# Fitting two helices to a stable fly TNF family domain

This site asks a binder to do two kinds of chemistry side by side. It must cover the nonpolar face of a short helix while accommodating the charged side chains and loop backbone around it. Burying nonpolar surface is generally favorable, but stripping water from a polar group is costly unless a new partner takes its place.

The target is a TNF family profile domain-containing protein from the stable fly, Stomoxys calcitrans, and the binder is a 67-residue minibinder. No affinity measurements support what follows: structures and outcomes alike are predictions.

Target sequence: MAAKKHWSYELIDMTFYTSNTDILEVEYEVKRISRGRYGFSGFLDFKTDLDDSVLVDVSLKRSQRREGPYRDTSMKAPNVTLSTAMNVYYKLMIMDTVAECCENAPVFKKRFETPLTKRRVIINECEMSQDGMPLIMPDGFYLLRTSFFGDNFHAYLDTLILITNE

Starting binder: MTEKELKAKIKEIEENFIDNLAELKADYERKLSQTSSPEIKEENKALYEEQVAFAIAMFIDRLARLL

In silico complex, binder last:
């Protein structure tokens, strides 16, 4: 049996930036579902097909305090292609969750193949999964930044999470 | 879950792991071809090793969930 994780998380905030809403538009809010449980709702609107000309970067920083300073951790996925991001990270960490709580989320059986087709994803109280996260995470505030770099746009999603150990 | 279903899920996890390693290697080779800097090449290698470690950890985790 794999050892279980003894930390829990609280989703504190999410912010989004896009340089071009004609390519990608996002709106969401974080809401408390019940004590200690948070979900996000909204939409993610891919207004054009995306392919491997889009690079994805994921970084995770940690701080003892919400205000900082935030320091780099070793958890990174720097500048991978969209296909790599979808097949290596999205499929394993995110897809099962969003398949249950989102409409029109990308769902694939074996391998993702470009393009990520134009679609509006509706997000209905999605909760974060612990999939793919380390077994041991020190207490603290974590800033997860997911960035997208395309020919005519860039975007990022910042997710602020509080980790507490039992 | 039947024995046949379990064997199929294990094979799927193994195939996904192998495919993910190939994808990470191709991505690493692309990054190496984009630079001549020894410092950037060393950073890319360290990151590639961390990405492979992630793929291995997920492979082990997915198998453990079936058992």
């Amino acid at each position: 049996m794999a050892a279980k994780k003894h930390w829990s998380y609280e989703l504190i905030d999410m912010t989004f930036y896009t340089s071009n809403t004609d390519i990608l538009e996002v709106e969401y809010e974080v809401k408390r579902i019940s004590r200690g449980r948070y979900g996000f709702s909204g939409f993610l609107d891919f207004k054009t097909d995306l392919d491997d000309s889009v690079l994805v970067d994921v970084s995770l920083k940690r701080s003892q305090r919400r205000e900082g300073p935030y320091r780099d951790t070793s958890m990174k996925a720097p500048n991978v292609t969209l296909s790599t991001a979808m097949n290596v990270y999205y499929k394993l960490m995110i897809m099962d969750t969003v398949a249950e709580c989102c409409e029109n989320a990308p769902v694939f059986k074996k391998r993702f193949e470009t393009p990520l087709t134009k679609r509006r994803v509706i997000i209905n109280e999605c909760e974060m999964s612990q999939d793919g996260m380390p077994l041991i995470m020190p207490d603290g505030f974590y800033l997860l930044r997911t960035s997208f770099f395309g020919d005519n746009f860039h975007a990022y999603l910042d997710t602020l999470i509080l980790i507490t150990n039992e | 879950m039947t024995e046949k279903e379990l064997k199929a899920k294990i094979k799927e996890i193994e195939e996904n792991f192998i495919d993910n390693l190939a994808e990470l290697k191709a991505d690493y080779e692309r990054k190496l071809s984009q630079t001549s800097s020894p410092e950037i090449k060393e950073e890319n290698k360290a990151l590639y090793e961390e990405q492979v470690a992630f793929a291995i950890a997920m492979f082990i985790d997915r198998l453990a969930r079936l058992l």

On the target, a helix carries T84, N87, V88, Y89, K91, L92 and M93. The loop before it runs from S74 to T81, while R111 and the stretch from Q130 to L135 lie nearby. The binder meets this surface with two helices. Each trial alters the working design, meaning the best so far, and is compared with it.

## Polar contacts around the target's helix

Should N16→Q be considered a predicted gain-of-binding variant? No, it loses a great deal of computed binding. N16, on the binder's first helix, hydrogen bonds to target K91 and R111. Glutamine offers the same amide on a longer stalk, yet only rests against K91. The extra carbon probably carries the amide out of position. The change is dropped.

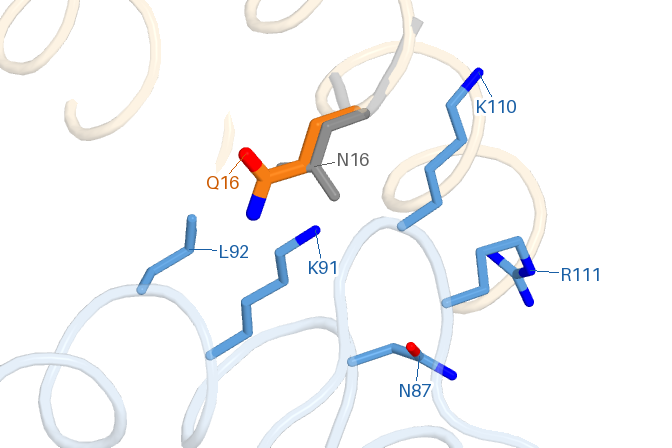
N16→Q near target K91 and R111, with the old side chain gray, the new one orange and the target's residues blue. In every panel, a dashed line is a polar contact in that particular model; the text follows the consensus of the predictions, so the two can differ.

If we swap in Q51→M, is the binder predicted to hold onto the target any differently? Yes, it loses hold. Q51, on the second helix, hydrogen bonds to target Y89, whereas methionine lies against target V80. The bonds from binder N16 to target K91 and from binder R62 to the target L92 backbone also disappear. In this setting, the new nonpolar contact apparently does not repay those losses, and Q51 stays.

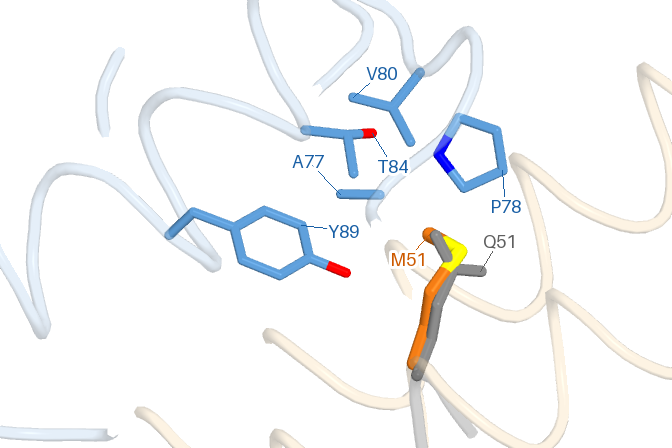
Q51→M beside target P78, V80 and Y89.

Does N20→Y strengthen the predicted binding? No, binding gets much weaker. N20, on the first helix, touches target V88 and hydrogen bonds to target R111. The tyrosine variant cannot be placed reliably on the target, so there are no new contacts to interpret. This version of the binder may not accommodate the large ring. The starting design stands.

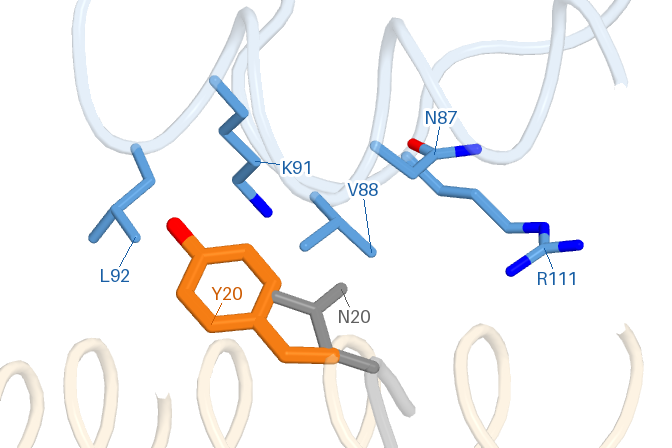
N20→Y with target N87, V88, K91, L92 and R111.

How does E23→Y alter the modelled recognition of the target? Recognition worsens sharply, and the binder's placement becomes uncertain. E23, on the first helix, hydrogen bonds to the side chain and backbone of target T84, touches V88 and forms a salt bridge with R111. Tyrosine removes the charge and adds a rigid ring, which may be too bulky for this polar spot. E23 is retained.

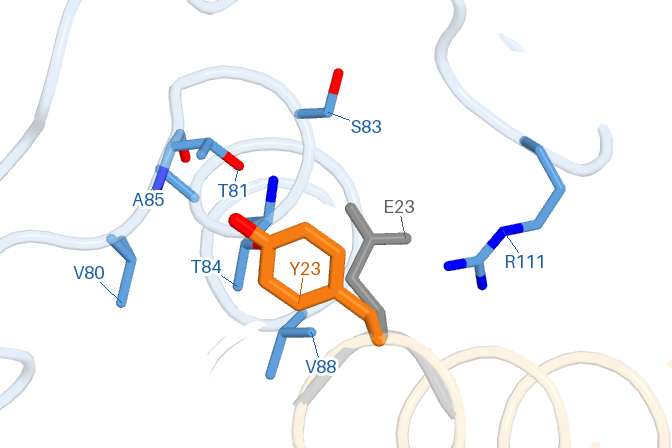
E23→Y laid onto the earlier design's pose, near target T84, V88 and R111.

Is L24→E + D27→E expected to be a gain-of-binding variant? No, the predicted loss is large, with no dependable docked arrangement. On the first helix, L24 covers target V88 and D27 lies against target V80. Putting a carboxylate where leucine meets valine could be costly, but so could lengthening the acid at 27. The trial cannot separate the two, and neither is kept.

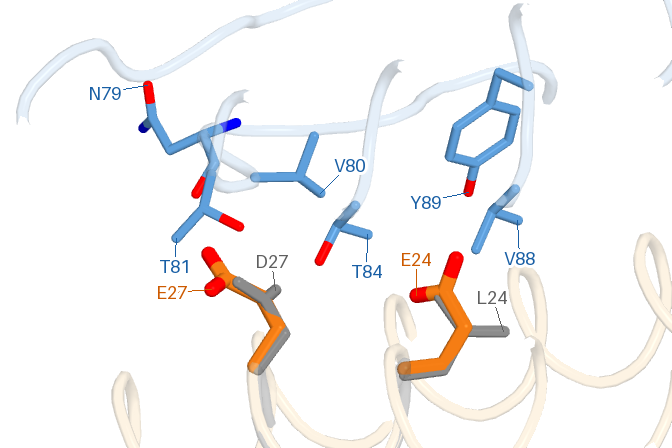
L24→E + D27→E laid onto the earlier design's pose, near target V80, T84, V88 and Y89.

## Around target V88

With A55→I swapped in, does the modelled binder hold on any differently? Yes, it holds on better. A55, on the second helix, has no consistent contact, while isoleucine reaches target V88 and plausibly fills a nonpolar gap.

The rest of the interface adjusts too. Binder E50 gains a salt bridge with target K76, binder F54 meets target M75, and binder D61 hydrogen bonds to the target L135 backbone. Binder N16 and N20 give up their bonds to target R111, and binder L24 leaves target V88. A55→I enters the working design.

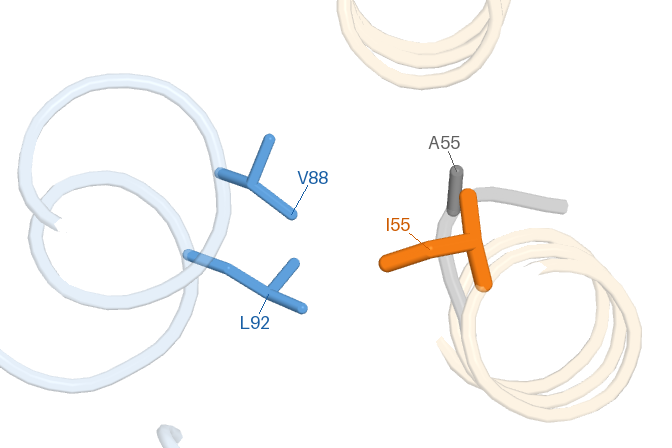
A55→I beside target V88 and L92.

Does E23→T strengthen binding in the prediction? No, binding stays about the same. Threonine touches target T84 and V88 and replaces the salt bridge to R111 with a hydrogen bond. Binder D19 meanwhile pairs with target K91, and binder D27 bonds to the target T81 backbone. A small polar residue seems sufficient at 23, perhaps because its neighbors compensate. The working design keeps E23.

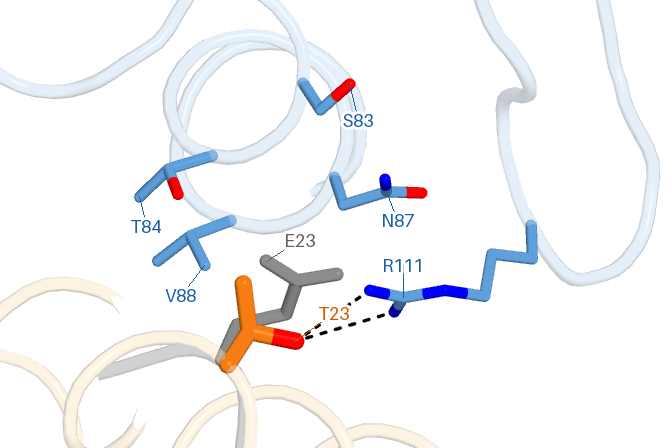
E23→T among target T84, V88 and R111.

## The target's loop and the interface rim

What does R30→L do to predicted recognition? Recognition becomes much worse. R30, on the first helix, hydrogen bonds to the backbone of target N79 and rests against T81. Leucine is shorter, has no side-chain donor and makes no lasting contact. Losing this link to the loop is the likely cause, and the change is discarded.

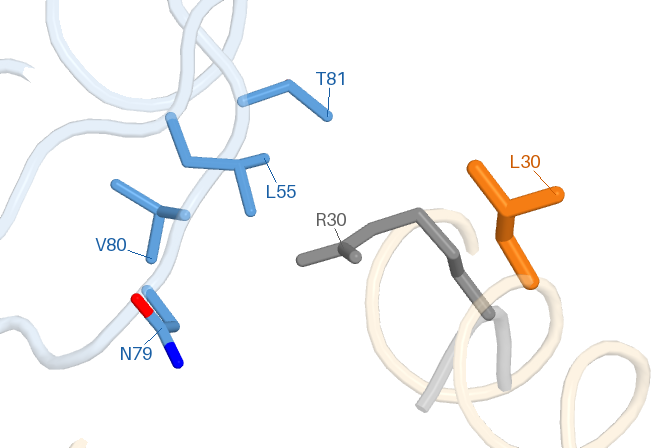
R30→L near target N79, V80 and T81.

Should R30→K count as a gain-of-binding variant in the model? No, it also loses heavily. Lysine preserves the positive charge but keeps no stable contact with the target. Binder D27 also leaves target V80, and binder K31 leaves target N79. Taken with the leucine result, this suggests that the loop needs arginine's reach and broad hydrogen-bonding tip, which charge alone cannot replace. R30 stays.

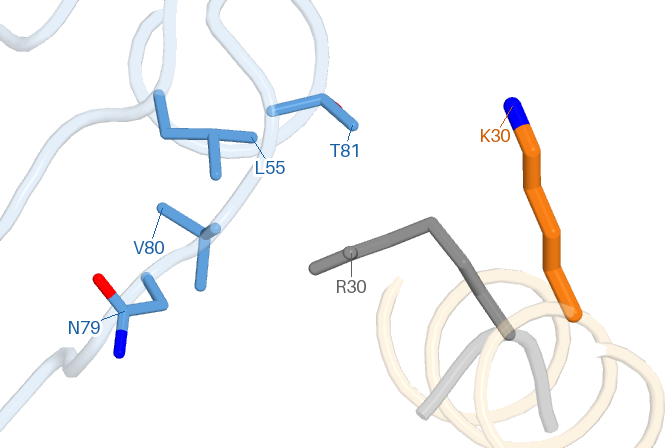
R30→K near target N79, V80 and T81.

If we swap in N16→S + L47→V, does the predicted hold differ? Not really; it is much the same as before. Serine only grazes target K91, where asparagine makes a hydrogen bond. On the second helix, valine keeps the contact that L47 makes with target P78 but not the one with K76. Binder L24 gains contact with target V88 and Y89.

The two smaller side chains are tolerated together, though their effects could offset each other. The bond from 16 to target K91 thus seems dispensable here, so its loss may not fully explain the glutamine result. Neither change is adopted.

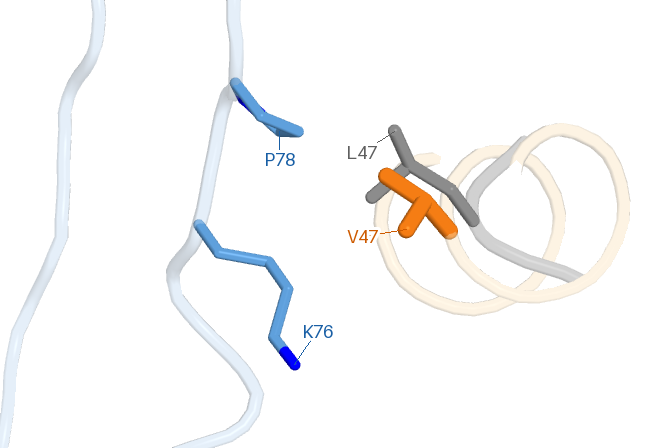
L47→V beside target K76 and P78.

Is E23→T + Q51→I predicted to strengthen binding? No, binding gets far weaker, and no trustworthy complex emerges. In the working design, E23 engages target T84, V88 and R111, while Q51 only skims target Y89 and the loop around P78. Because E23→T alone is neutral on this same design, suspicion falls on the isoleucine or on the combination. Branching close to the backbone may fit poorly at 51. Both changes are set aside.

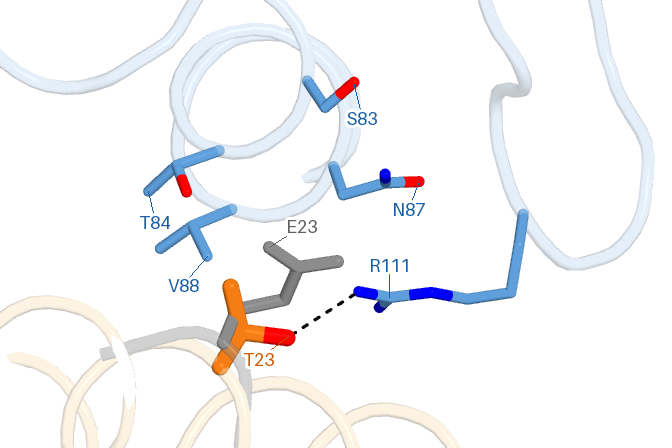
E23→T near target T84, V88 and R111.

## The face and edges of the target's helix

How does N20→Y + Q51→M alter recognition in the model? Recognition improves. N20 touches only target V88, but tyrosine spreads across N87, V88, K91 and L92. Methionine replaces the glancing contacts of Q51 by settling against target A77 and P78. Binder F17 now reaches target L92, and binder L24 covers target V88 and Y89, although binder E23 loses its hydrogen bond to target T84.

Each change is unfavorable alone in the starting design. With I55 present, however, the bonds from N20 to target R111 and from Q51 to target Y89 are already absent, so replacing these amides may cost less. The two changes might also help each other, and neither can take the credit alone. Both join the working design.

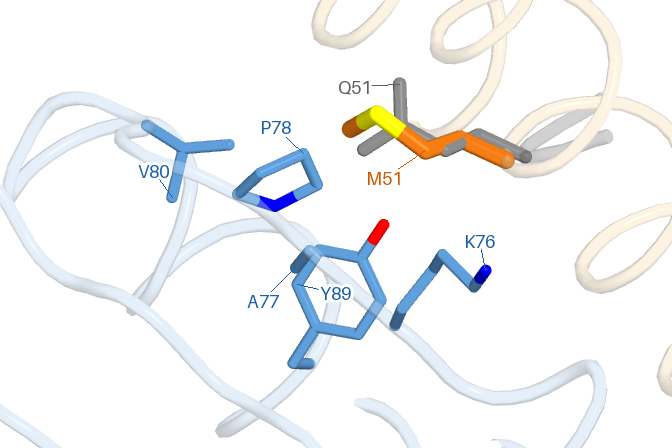
Q51→M with target A77, P78, V80 and Y89.

Should I55→Y be considered a computed gain-of-binding variant? No, it loses much of its predicted binding. I55 sits against target V88, whereas the tyrosine variant has no well-defined placement. Since isoleucine improves on alanine here, the space probably welcomes some bulk but cannot take a long ring with a hydroxyl. I55 remains.

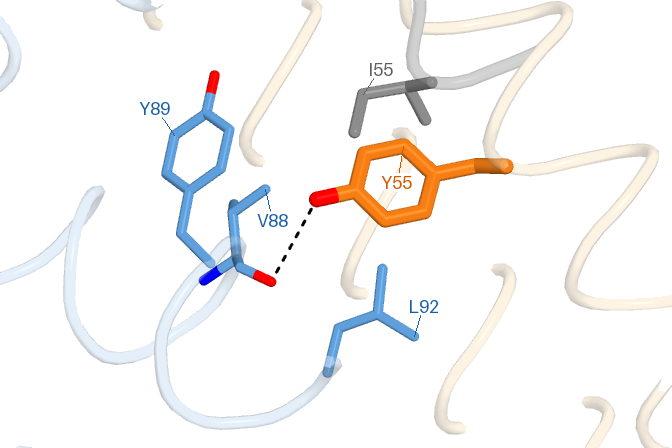
I55→Y near target V88, Y89 and L92.

Would swapping in E23→Q change the predicted hold on the target? Not really; it stays about level. Glutamine keeps the contacts with target N87 and V88 but gives up the salt bridge to R111, which binder D19 takes over. As with threonine, the charge at 23 looks replaceable, possibly because another acid is close by. The change is not carried forward.

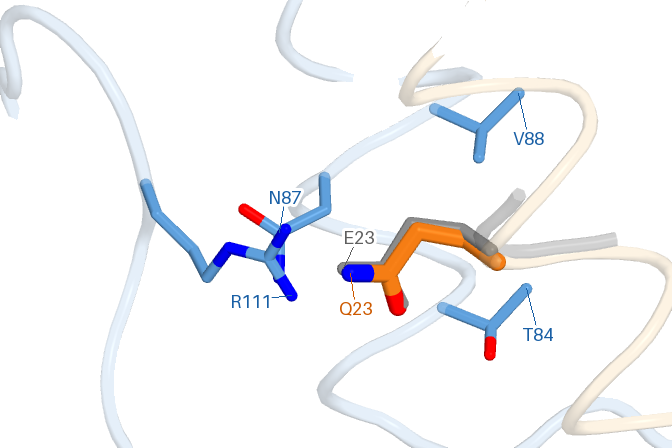
E23→Q with target T84, N87, V88 and R111.

## Across the target's loop and helix

Does K31→L strengthen the modelled binding? No, binding gets much weaker, and the docking is no longer reliable. K31, on the first helix, hydrogen bonds to the backbone of target P78. Leucine cannot donate to that carbonyl, so the change probably removes a tether to the loop. K31 is kept.

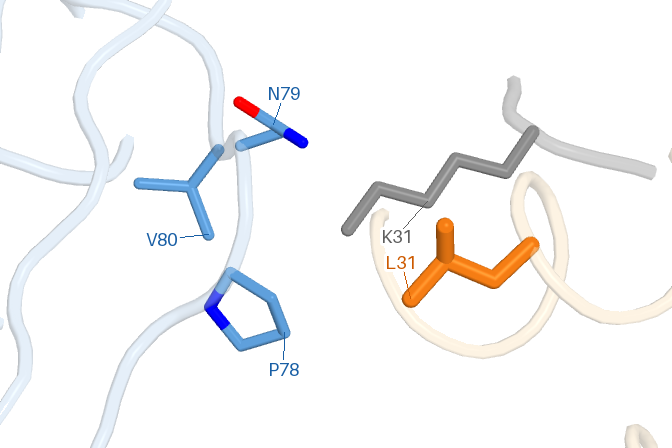
K31→L beside target P78, N79 and V80.

How is I55→S predicted to affect recognition? Recognition worsens greatly, leaving no convincing bound position. Serine puts a small polar group where isoleucine covers target V88. Alanine, serine and tyrosine all fare worse than isoleucine in their respective comparisons, which suggests that this spot wants a medium-sized nonpolar side chain. The working design is unchanged.

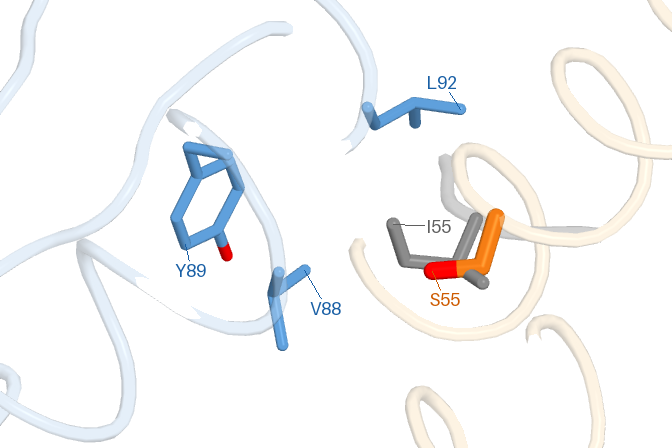
I55→S near target V88, Y89 and L92.

Is Y20→L a gain-of-binding variant in the prediction? No, it loses binding by a wide margin. Leucine keeps the contact with target V88 but not those with N87, K91 and L92. Binder N16 also loses its bond to target K91, and binder E50 its salt bridge with target K76. In this design, the ring's broad coverage seems to matter more than nonpolar character alone. Y20 stays.

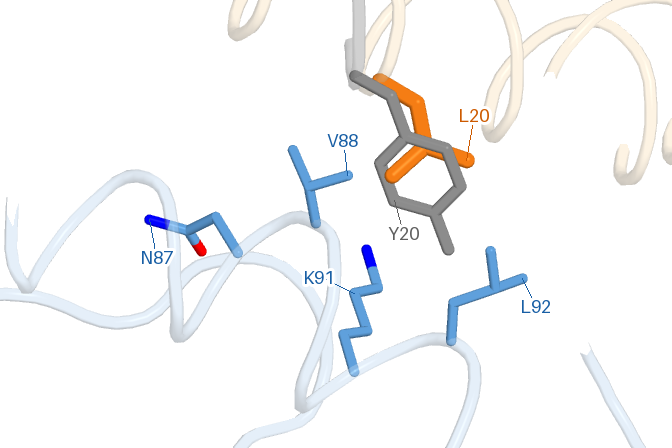
Y20→L against target N87, V88, K91 and L92.

If we swap in D27→Q, is the binder expected to hold on any differently? Yes, its hold drops steeply, and its position becomes doubtful. D27 lies against target V80, a contact that does not explain why an acid should matter. Glutamine is both longer and uncharged. Length is one possible culprit, since the unfavorable pair containing D27→E also extends this side chain. D27 is retained.

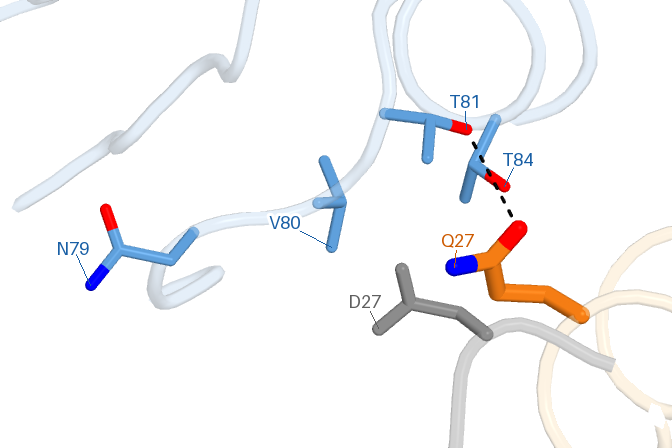
D27→Q near target N79, V80, T81 and T84.

Does Y20→R strengthen the computed binding? No, binding gets far weaker, with no credible docked structure. Arginine is large, but it replaces the ring lying over target V88 and L92 with a flexible, positively charged chain near target K91. Poorer coverage and charge repulsion are both plausible reasons. The working design keeps Y20.

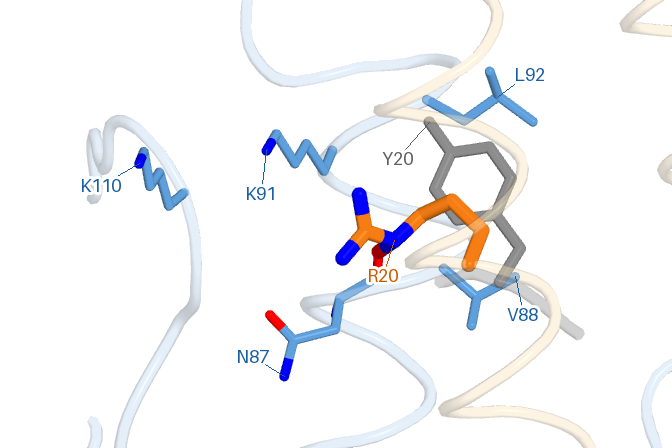
Y20→R near target V88, K91, L92 and K110.

## What this target wants from a binder

The best design overall carries N20→Y + Q51→M + A55→I. It is predicted to bind far better than the starting design, and its interface is modelled with confidence.

Final binder: MTEKELKAKIKEIEENFIDYLAELKADYERKLSQTSSPEIKEENKALYEEMVAFIIAMFIDRLARLL

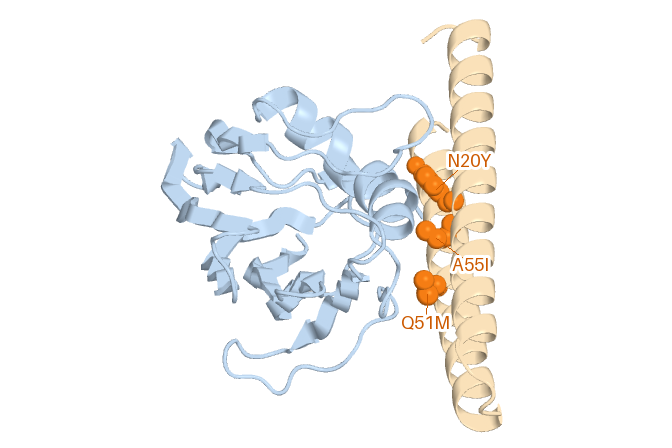
The whole final complex, with the target pale blue, the binder pale orange and the side chains that differ from the start as orange spheres.

The predictions favor close nonpolar coverage of the target's helix. Binder position 55 does best with isoleucine against target V88, and poorly with serine or tyrosine. Position 20 favors tyrosine over leucine or arginine, and position 51 accepts methionine against target A77 and P78. Those two changes help when made together with I55 present, but not singly in the starting design.

At the target's loop, the predictions favor arginine at binder position 30 and lysine at 31, both bonding to backbone, along with a short aspartate at 27. Leucine at 30 or 31, lysine at 30 and glutamine at 27 are best avoided. Position 23 is more forgiving, accepting glutamate, glutamine or threonine, though tyrosine fares badly. At 16, asparagine is preferred to glutamine.

Binder F17, L24, F54 and M58 complete the nonpolar cover. Binder E50 pairs with target K76, and binder D61, R62 and R65 engage the target's Q130 to L135 stretch, though none of these residues is tested alone. Overall, the predictions favor well-fitted nonpolar side chains over target V88 and L92, bordered by hydrogen-bond donors that can reach the loop backbone.